Engineer: The starting design is an antibody Fv against a PadR family transcriptional regulator from Halomarina oriensis.

Target: MNQLTGFQRDLLWTVADIQPAIGQEIKRELEEEGYEVVTHGRFYPNMDELVSAGLVEKHVQVPDLRTNTYTLTDEGHRVLEERKRWEADRANPPAQVTAD

Starting design: VH: EVQLQESGPSLVKPSQTLSLTCSVTGDSITSKRWSWIRKFPGNKLEYMGYISSSGGTKYHPSLKSRISITRDTSKNQYYLQLNSVTTEDTATYYCASYALDVWGAGTTVTVSS VL: DIVLTQSPATLSVTPGDSVSLSCRASQSIDVLLHWYQQKSHESPRLLIKYASILESGIPSRFSGSGSGTDFTLSINSVETEDFGMYFCQQSEEEIHTFGGGTKLEIK

Structure prediction before any mutation:
């Protein structure tokens, strides 16, 4: 996957924020943040893409998939830090009184 | 490997502001959500609130008018302020990760004249 | 608020006994229930996560069961190091809540 969708970026931030966490907790957090219902069919394929991209690590605890926990990888953290800087630069562009 | 350590005064007078610091090592405070919890005499635990990786906060409804959680990312520290304290705020205060899998050692604060 | 009710408040046992501690939620929290141990002058220590998953480094004599509203922490053959407070905690809501605790003490 060459770039993140808006949903995938929000998903990555949510994992970072509440990790270690199971999918049920991450879905609920997304819904608290303003998503309507986050279905299994939307959640797990997008989470699997983040895992495949090396941004999220899935920890298999037992055969029951609902108790797999998710954590952010170092690369996932780096991607979010880069996004944070990109957003900050747009929000606070250099002010230059003498600039024409 | 992640370690948290609370610091601040052990005694605060009623009506003053209680201010505590949590110093975090082994992780960045912008990498996850962090919590303040307190334990009252009598072994009752109360989750006070959190600061998210983005700096957003959420607080226990009973504390909402008095509590503030802030951070200094350059020092890798986050802070608790509790305004207008009474003797009812006497407790051991803990910082912890949001998942509550990692806790600080705790610091006991007595509110007394 | 989701209320967690722990029982009994105090449980007096002899080392070697097996015991069960109860936590009941005021509404269904599925498996979003966690167990902590706190000994005197220590911070809480996570024992069981998501009702039944043993935290790394916790002795296998500890186990958890339940879902929905009724949860149990079991200790098979209590050791002297196990005496202290036990708390349940829910993560169904963003603002967590704790049970009132069970004190496990030597008979």
């Amino acid at each position: 996957m060459n770039q993140l969708t808006g949903f995938q970026r929000d998903l990555l931030w949510t994992v970072a924020d509440i990790q270690p966490a199971i999918g049920q907790e991450i879905k609920r957090e997304l819904e608290e943040e303003g998503y309507e219902v986050v279905t299994h069919g939307r959640f797990y394929p997008n989470m699997d893409e983040l895992v495949s991209a090396g941004l999220v690590e899935k920890h298999v605890q037992v055969p029951d998939l609902r108790t797999n926990t998710y954590t952010l990888t170092d690369e996932g953290h780096r991607v979010l830090e880069e996004r944070k800087r990109w957003e900050a630069d747009r929000a606070n562009p250099p002010a230059q009184v003498t600039a024409d | 490997e992640v370690q948290l350590q609370e610091s601040g005064p052990s005694l605060v007078k009623p009506s003053q502001t209680l201010s505590l610091t949590c110093s975090v090592t082994g992780d960045s405070i912008t990498s996850k959500r962090w919590s303040w919890i307190r334990k009252f005499p009598g072994n009752k635990l109360e989750y006070m609130g959190y600061i998210s990786s983005s700096g957003g906060t959420k607080y226990h409804p009973s504390l909402k008018s008095r509590i503030s959680i802030t951070r200094d990312t350059s020092k890798n520290q986050y802070y608790l302020q509790l305004n207008s304290v009474t003797t009812e705020d006497t407790a051991t205060y803990y910082c912890a990760s949001y998942a509550l899998d990692v806790w600080g050692a705790g610091t006991t604060v007595t509110v007394s004249s | 608020d989701i209320v967690l009710t722990q029982s009994p408040a105090t449980l007096s046992v002899t080392p070697g006994d097996s015991v069960s501690l109860s936590c009941r939620a005021s509404q269904s929290i599925d498996v979003l229930l966690h167990w902590y141990q706190q000994k005197s002058h220590e911070s809480p220590r996570l024992l069981i996560k998501y009702a039944s998953i043993l935290e790394s480094g916790i002795p296998s004599r500890f186990s958890g069961s339940g879902s929905g509203t009724d949860f149990t922490l079991s200790i098979n053959s209590v050791e002297t190091e196990d005496f202290g407070m036990y708390f349940c905690q829910q993560s169904e809501e963003e603002i967590h809540t704790f049970g009132g605790g069970t004190k496990l003490e030597i008979k």

How does it sit?

Analyst: Every structure and outcome here is computed rather than measured, with binding predicted from a model's assessment of the interface. Numbering is sequential along each chain; binder residues are marked heavy or light, and unmarked residues are the target's.

Heavy R33 forms salt bridges with D17 and E29, and heavy S53 hydrogen-bonds to D17. Heavy Y98 rests against I18, and heavy A99 and heavy D101 against P20. Light L32 and light Y50 cover I22 and E25, with light Y50 and light S91 hydrogen-bonding to E25. Light D30 pairs with R66, while light E94 lies against E29 and E32.

Engineer: What does the first step, heavy S31Y+Y50K+S53D, do?

Analyst: Heavy S31 in CDR-H1 grazes A16, Q19 and H77. In CDR-H2, heavy Y50 has no stable contact and heavy S53 bonds to D17. Predicted affinity falls sharply. The new tyrosine meets W13, E81 and K84, but the lysine finds no partner and the aspartate keeps only the backbone bond to D17. Placing an acid beside D17 may hurt, though no mutation is isolated.

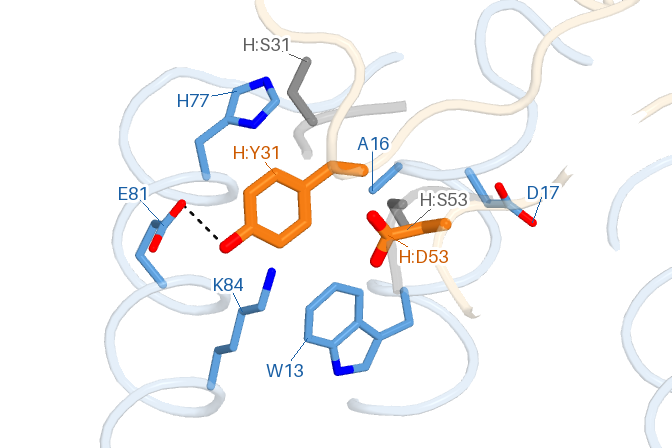
Heavy S31Y+S53D near W13, D17 and E81, with old side chains gray, new ones orange and target residues blue. Each close-up shows one of several predicted models, with close polar atoms joined by dashes; the discussion ignores those that don't recur across predictions.

Engineer: And heavy S52A + light D30N?

Analyst: Heavy S52 only brushes D17, while light D30 in CDR-L1 has its salt bridge to R66. Predicted affinity holds about level, so the start remains the reference, the best design so far. The alanine still brushes D17, and the asparagine hydrogen-bonds to Q24, perhaps offsetting the lost bridge.

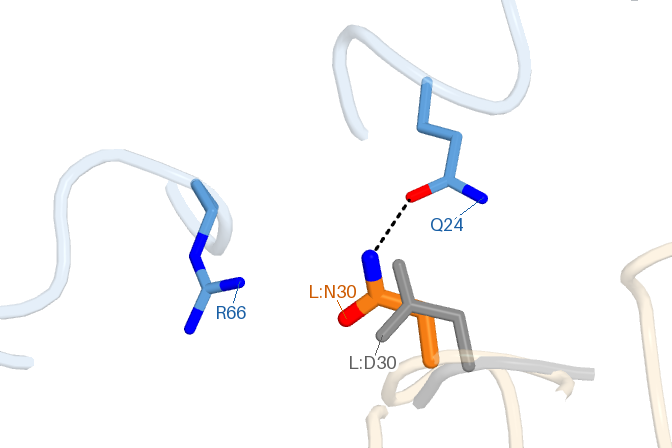
Light D30N with Q24 and R66.

Engineer: What about heavy A99L + light Y50M?

Analyst: Heavy A99 in CDR-H3 touches P20. Light Y50 in CDR-L2 lies across I22, E25 and T69 and bonds to E25. The pair is predicted to weaken binding severely. No reliable pose emerges, so the new contacts are unknown. Methionine lacks the ring and hydroxyl, and leucine may crowd P20; either could be responsible.

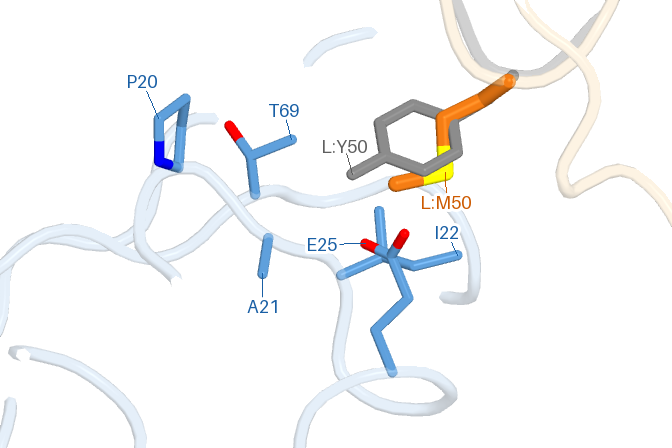
Light Y50M laid onto the earlier design's pose, near I22, E25 and T69.

Engineer: How does heavy K32Y + light V31Y fare?

Analyst: Both originals are peripheral: heavy K32 skims A16, D17 and Q19, and light V31 skims R66. The variant underperforms badly in silico. Yet heavy Y32 packs against Q19, and light Y31 against I22, R66 and T67, so the contacts do not explain the loss.

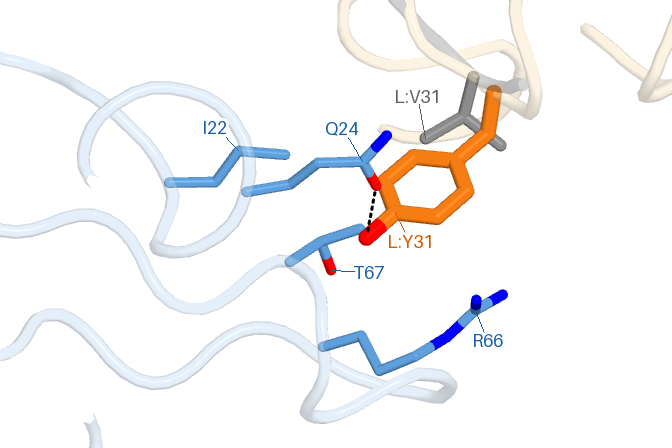
Light V31Y beside I22, R66 and T67.

Engineer: What happens with heavy S31A+S53R?

Analyst: Heavy S31 has glancing contact with A16, Q19 and H77, and heavy S53 bonds to D17. Predicted affinity decreases. The alanine sits much as serine does. The arginine reaches W13, A16 and D17 and bridges to E81, but of the bonds to D17 only the backbone one survives. Accommodating a long, charged side chain may cost more than the bridge returns.

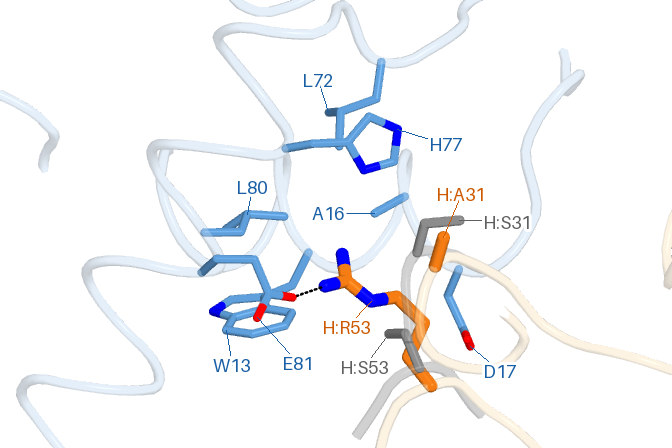
Heavy S31A+S53R with W13, A16, D17, H77 and E81.

Engineer: And heavy I29V + light V31I?

Analyst: Heavy I29 in CDR-H1 makes no lasting target contact, and light V31 just reaches R66. Predicted affinity rises, and this becomes the reference. Heavy V29 stays out of contact, while light I31 lightly touches I22, R66 and T67. A slightly larger aliphatic group may fit that edge better, though an indirect effect of the heavy mutation is also possible.

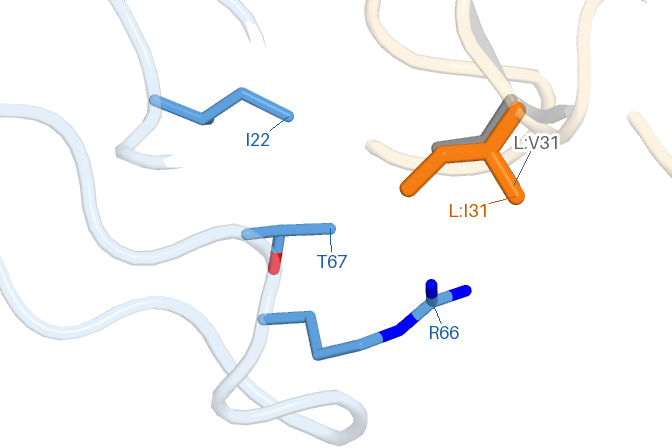
Light V31I beside I22, R66 and T67.

Engineer: From there, what does heavy K32R + light I53V+E94T do?

Analyst: Heavy K32 skims A16, D17 and Q19, and light I53 in CDR-L2 rests on T67. Light E94 in CDR-L3 sits near the like charges of E29, E32 and E33. The predicted effect is neutral, and nothing carries forward. The arginine and valine keep the same partners, the threonine touches E32, and heavy K58 gains a salt bridge to E32. Removing the acid brings no evident benefit in this combination.

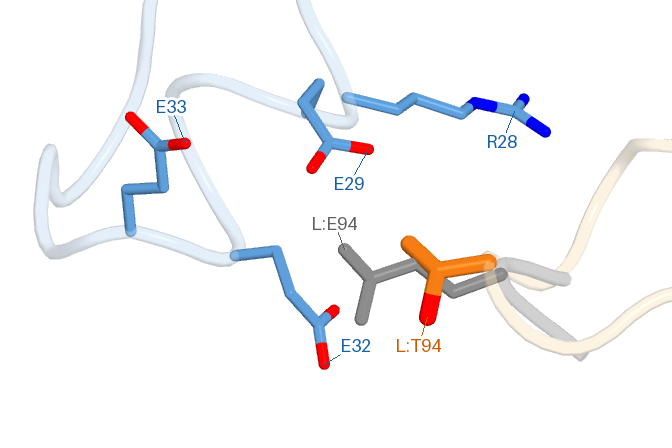
Light E94T with R28, E29, E32 and E33.

Engineer: How about light L32R+E92Y?

Analyst: Light L32 nestles against I22, Q24 and E25, and light E92 has a backbone hydrogen bond to R28. The predicted effect is strongly negative. The tyrosine adds packing and hydrogen bonding with R28, but the arginine leaves I22 and Q24 and sits near R28's positive charge. Light D30 also loses a bond to Q24. Repulsion and lost hydrophobic cover probably outweigh the additions.

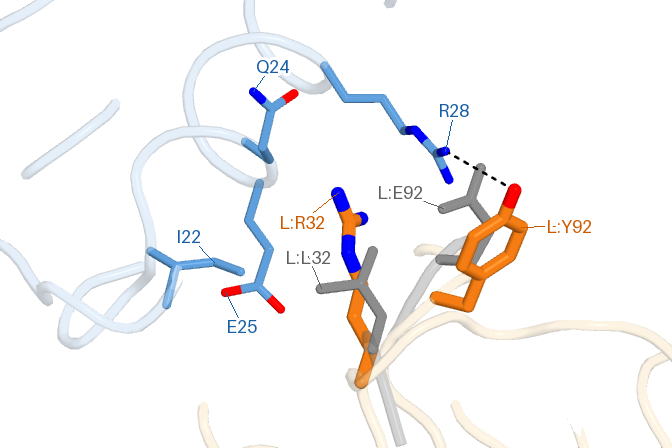
Light L32R+E92Y with I22, Q24, E25 and R28.

Engineer: What if the step is just heavy K32R + light I53V?

Analyst: The lysine again starts at the fringe of A16, D17 and Q19, and the isoleucine on T67. Predicted affinity is essentially unchanged, and the reference stays. The arginine settles against Q19 and the valine keeps T67. Since the result is similar with or without light E94T, that mutation appears neutral too.

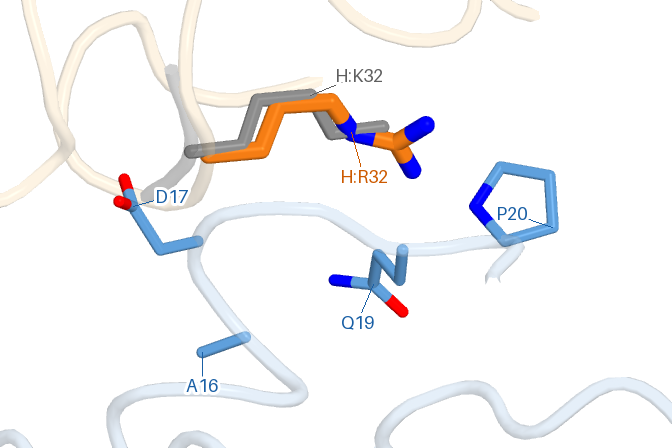
Heavy K32R near A16, D17, Q19 and P20.

Engineer: And heavy S53D + light Y50W?

Analyst: Heavy S53 bonds to D17, while light Y50 covers I22 and bonds to E25. The variant roughly ties the reference in silico and is not kept. Tryptophan preserves those light-chain contacts and extends to P20, A21 and T69, suggesting that another aromatic hydrogen-bond donor can serve. The aspartate touches W13 but sits near D17's like charge, and heavy D101 leaves P20, so gains and losses may cancel.

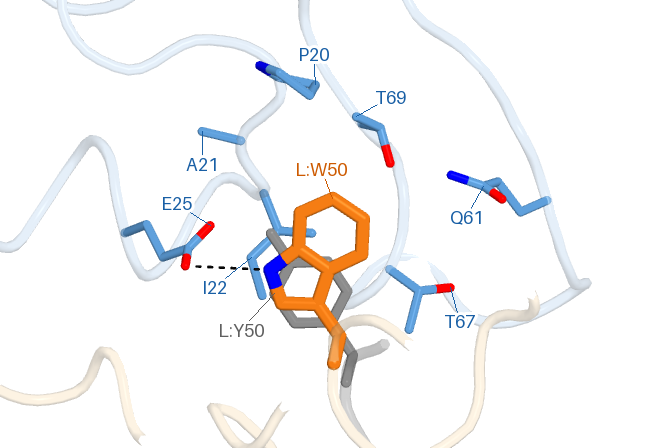
Light Y50W with P20, A21, I22, E25 and T69.

Engineer: What comes of heavy R33V + light H34R?

Analyst: Heavy R33 in CDR-H1 bridges D17 and E29 and also bonds to D17 backbone to backbone. Light H34 in CDR-L1 hardly reaches E25. Predicted affinity decreases steeply, and the binder cannot be placed with confidence. Valine cannot form those salt bridges, a plausible cause, although the bulky light-chain arginine could also disrupt the fit.

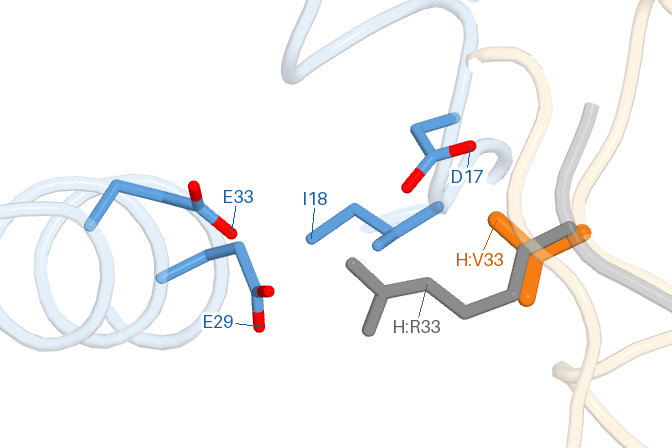
Heavy R33V laid onto the earlier design's pose, near D17, I18 and E29.

Engineer: What about light I53D+E94S+H96F?

Analyst: Light I53 touches T67, light E94 faces E29, E32 and E33, and light H96 has no persistent contact. Predicted binding stays about the same, so the reference stands. The aspartate hydrogen-bonds to T67 and the serine to E32, while the phenylalanine finds no partner. Heavy K58 bridges to E32, but heavy R33 nears R28's like charge and heavy D101 leaves P20, possibly balancing the gains.

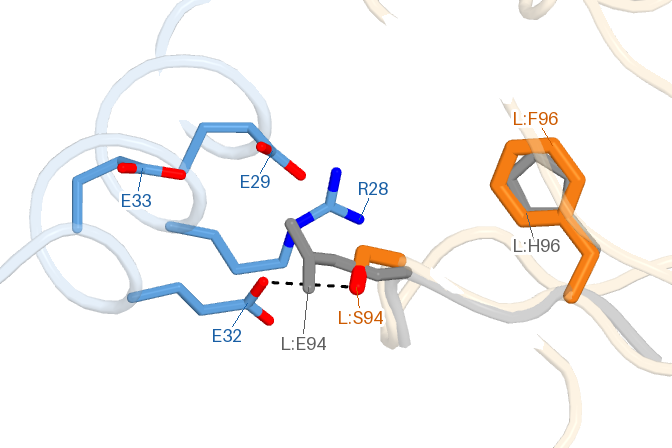
Light E94S+H96F with R28, E29, E32 and E33.

Engineer: How does heavy S53L+A99S compare?

Analyst: Heavy S53 bonds to D17 and heavy A99 rests on P20. Predicted affinity hardly moves, and neither mutation is adopted. The new serine keeps P20. The leucine retains the backbone bond and lies against W13, A16 and D17, so packing may substitute for the lost hydroxyl.

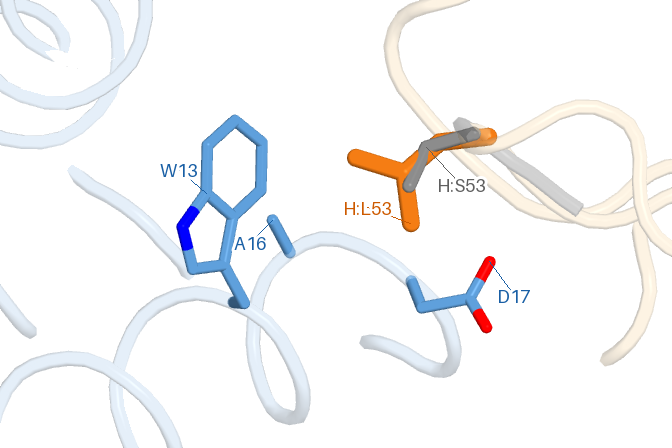
Heavy S53L beside W13, A16 and D17.

Engineer: And heavy K32R+A99S?

Analyst: The lysine grazes A16, D17 and Q19, and the alanine sits against P20. This step is predicted to leave binding much as it is, with no change of reference. Both new side chains make only faint contact around Q19 and P20. These positions seem to tolerate conservative replacements.

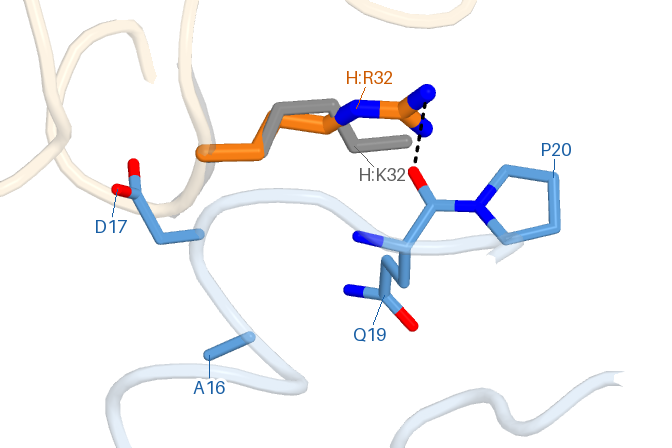
Heavy K32R with A16, D17, Q19 and P20.

Engineer: What does heavy R33I+Y98F + light I53Y do?

Analyst: Heavy R33 holds D17 and E29, heavy Y98 in CDR-H3 contacts I18, and light I53 contacts T67. The combination is predicted to weaken binding greatly, leaving no trustworthy pose. Losing the arginine's charge is again the likely cause, but the other mutations cannot be cleared.

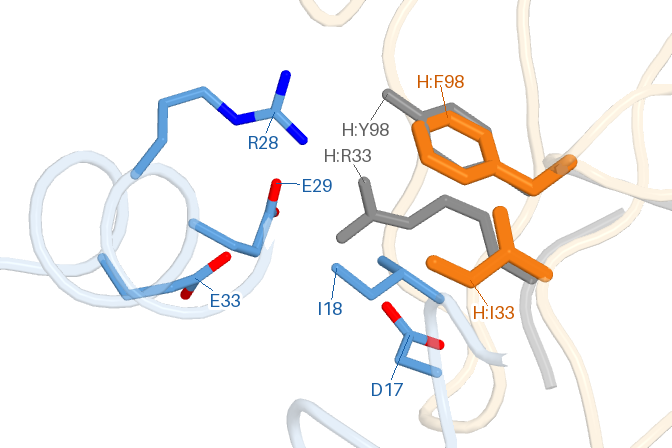
Heavy R33I+Y98F laid onto the earlier design's pose, near D17, I18 and E29.

Engineer: What about light E92R+E93Q+E94R?

Analyst: Light E92 has its backbone bond to R28, light E93 has no regular partner, and light E94 faces E29, E32 and E33. The variant outperforms in silico and becomes the reference. Light R94 packs against E29 and E32 and forms salt bridges with E29 and E33, while light R92 and light Q93 merely brush R28. Heavy S52 gains a bond to D17, though heavy R33 nears R28. Turning repulsion into attraction is the likeliest explanation, but the gain belongs to the mutations together.

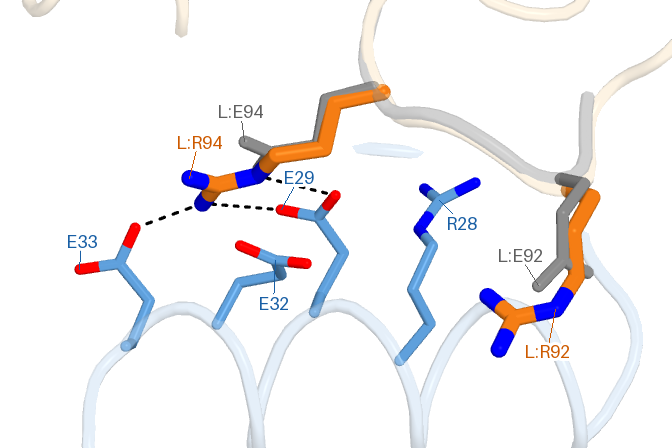
Light E92R+E94R with R28, E29, E32 and E33.

Engineer: And heavy R33E + light I53Y?

Analyst: Heavy R33 bridges D17 and E29 and touches I18, while light I53 now rests on Q61. Predicted affinity falls far below the reference. The pose shifts, the glutamate has no stable contact, and the tyrosine only grazes Q61. Heavy S52 and heavy S53 lose their bonds to D17, and new bridges from heavy K58 to E32 and light R92 to E31 do not compensate. This fits heavy R33 acting as an anchor, although it is not mutated alone.

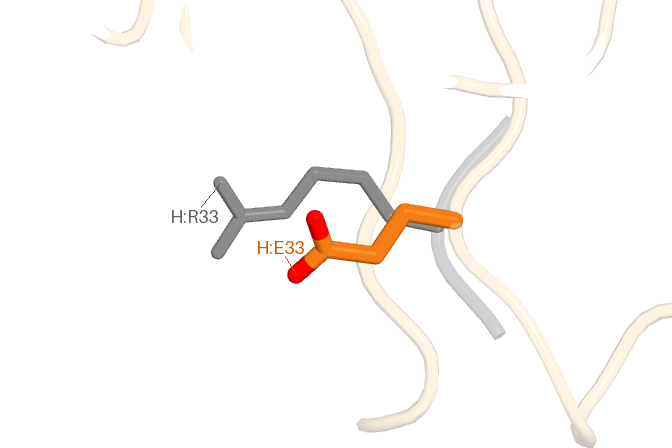
Heavy R33E with the old binder laid onto the new pose and no target residue close enough to draw.

Engineer: How does heavy S31R + light S91A fare?

Analyst: Heavy S31 skims A16 and Q19. Light S91 in CDR-L3 hydrogen-bonds to E25 and has a backbone bond to R28. The predicted effect is negligible, so the reference stays. The arginine meets H77, the alanine keeps only the backbone bond, and heavy D101 leaves P20. The bond to E25 may be dispensable, or offset by new contacts, including a backbone bond between light R92 and R28.

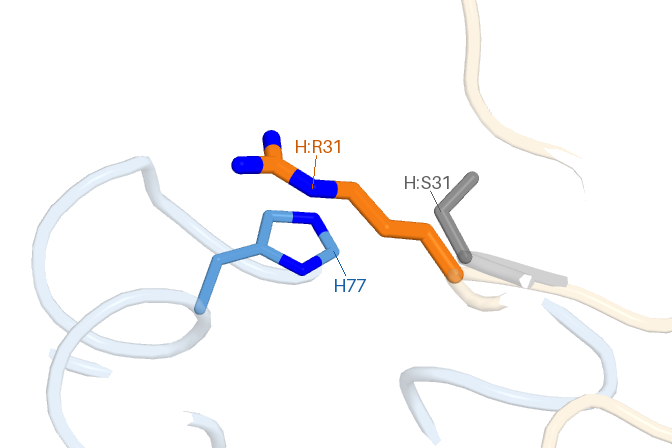
Heavy S31R beside H77.

Engineer: Which design comes out best overall?

Analyst: The one carrying heavy I29V + light V31I+E92R+E93Q+E94R. Its predicted affinity exceeds the start's, and its interface is modelled with confidence.

Final design: VH: EVQLQESGPSLVKPSQTLSLTCSVTGDSVTSKRWSWIRKFPGNKLEYMGYISSSGGTKYHPSLKSRISITRDTSKNQYYLQLNSVTTEDTATYYCASYALDVWGAGTTVTVSS VL: DIVLTQSPATLSVTPGDSVSLSCRASQSIDILLHWYQQKSHESPRLLIKYASILESGIPSRFSGSGSGTDFTLSINSVETEDFGMYFCQQSRQRIHTFGGGTKLEIK

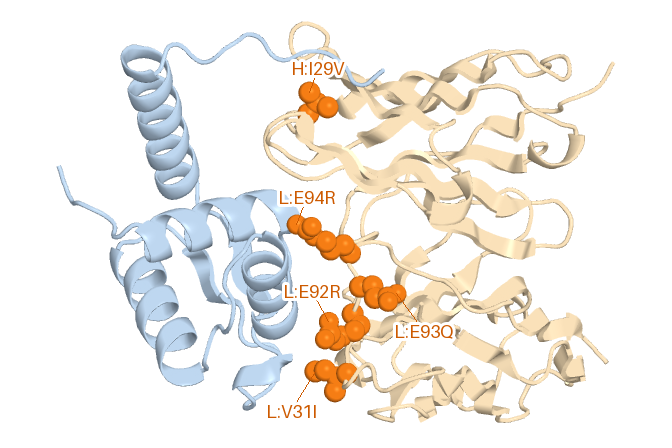
The whole final complex, with the target pale blue, the binder pale orange and side chains that differ from the start as orange spheres.

Engineer: So what does this target want from a binder?

Analyst: The predictions favor positive charge facing its acids: arginine at heavy 33 for D17 and E29, and at light 94 for E29 and E33. Variants with a neutral residue at light 94 show no gain. Around I22 and E25, they favor leucine at light 32, an aromatic hydrogen-bond donor at light 50 and a modest aliphatic group such as isoleucine at light 31. Serines at heavy 52 and 53 bond to D17, though some replacements are tolerated. Heavy Y98 covers I18, and a small residue at heavy 99 suits P20.

The predictions disfavor variants that replace heavy R33, put arginine at light 32 or heavy 53, pair tyrosines at heavy 32 and light 31, or combine heavy A99L with light Y50M. Those lessons come from grouped mutations, so individual blame is uncertain. Extra contacts alone do not reliably raise predicted affinity; matching charge while preserving the existing packing looks more promising.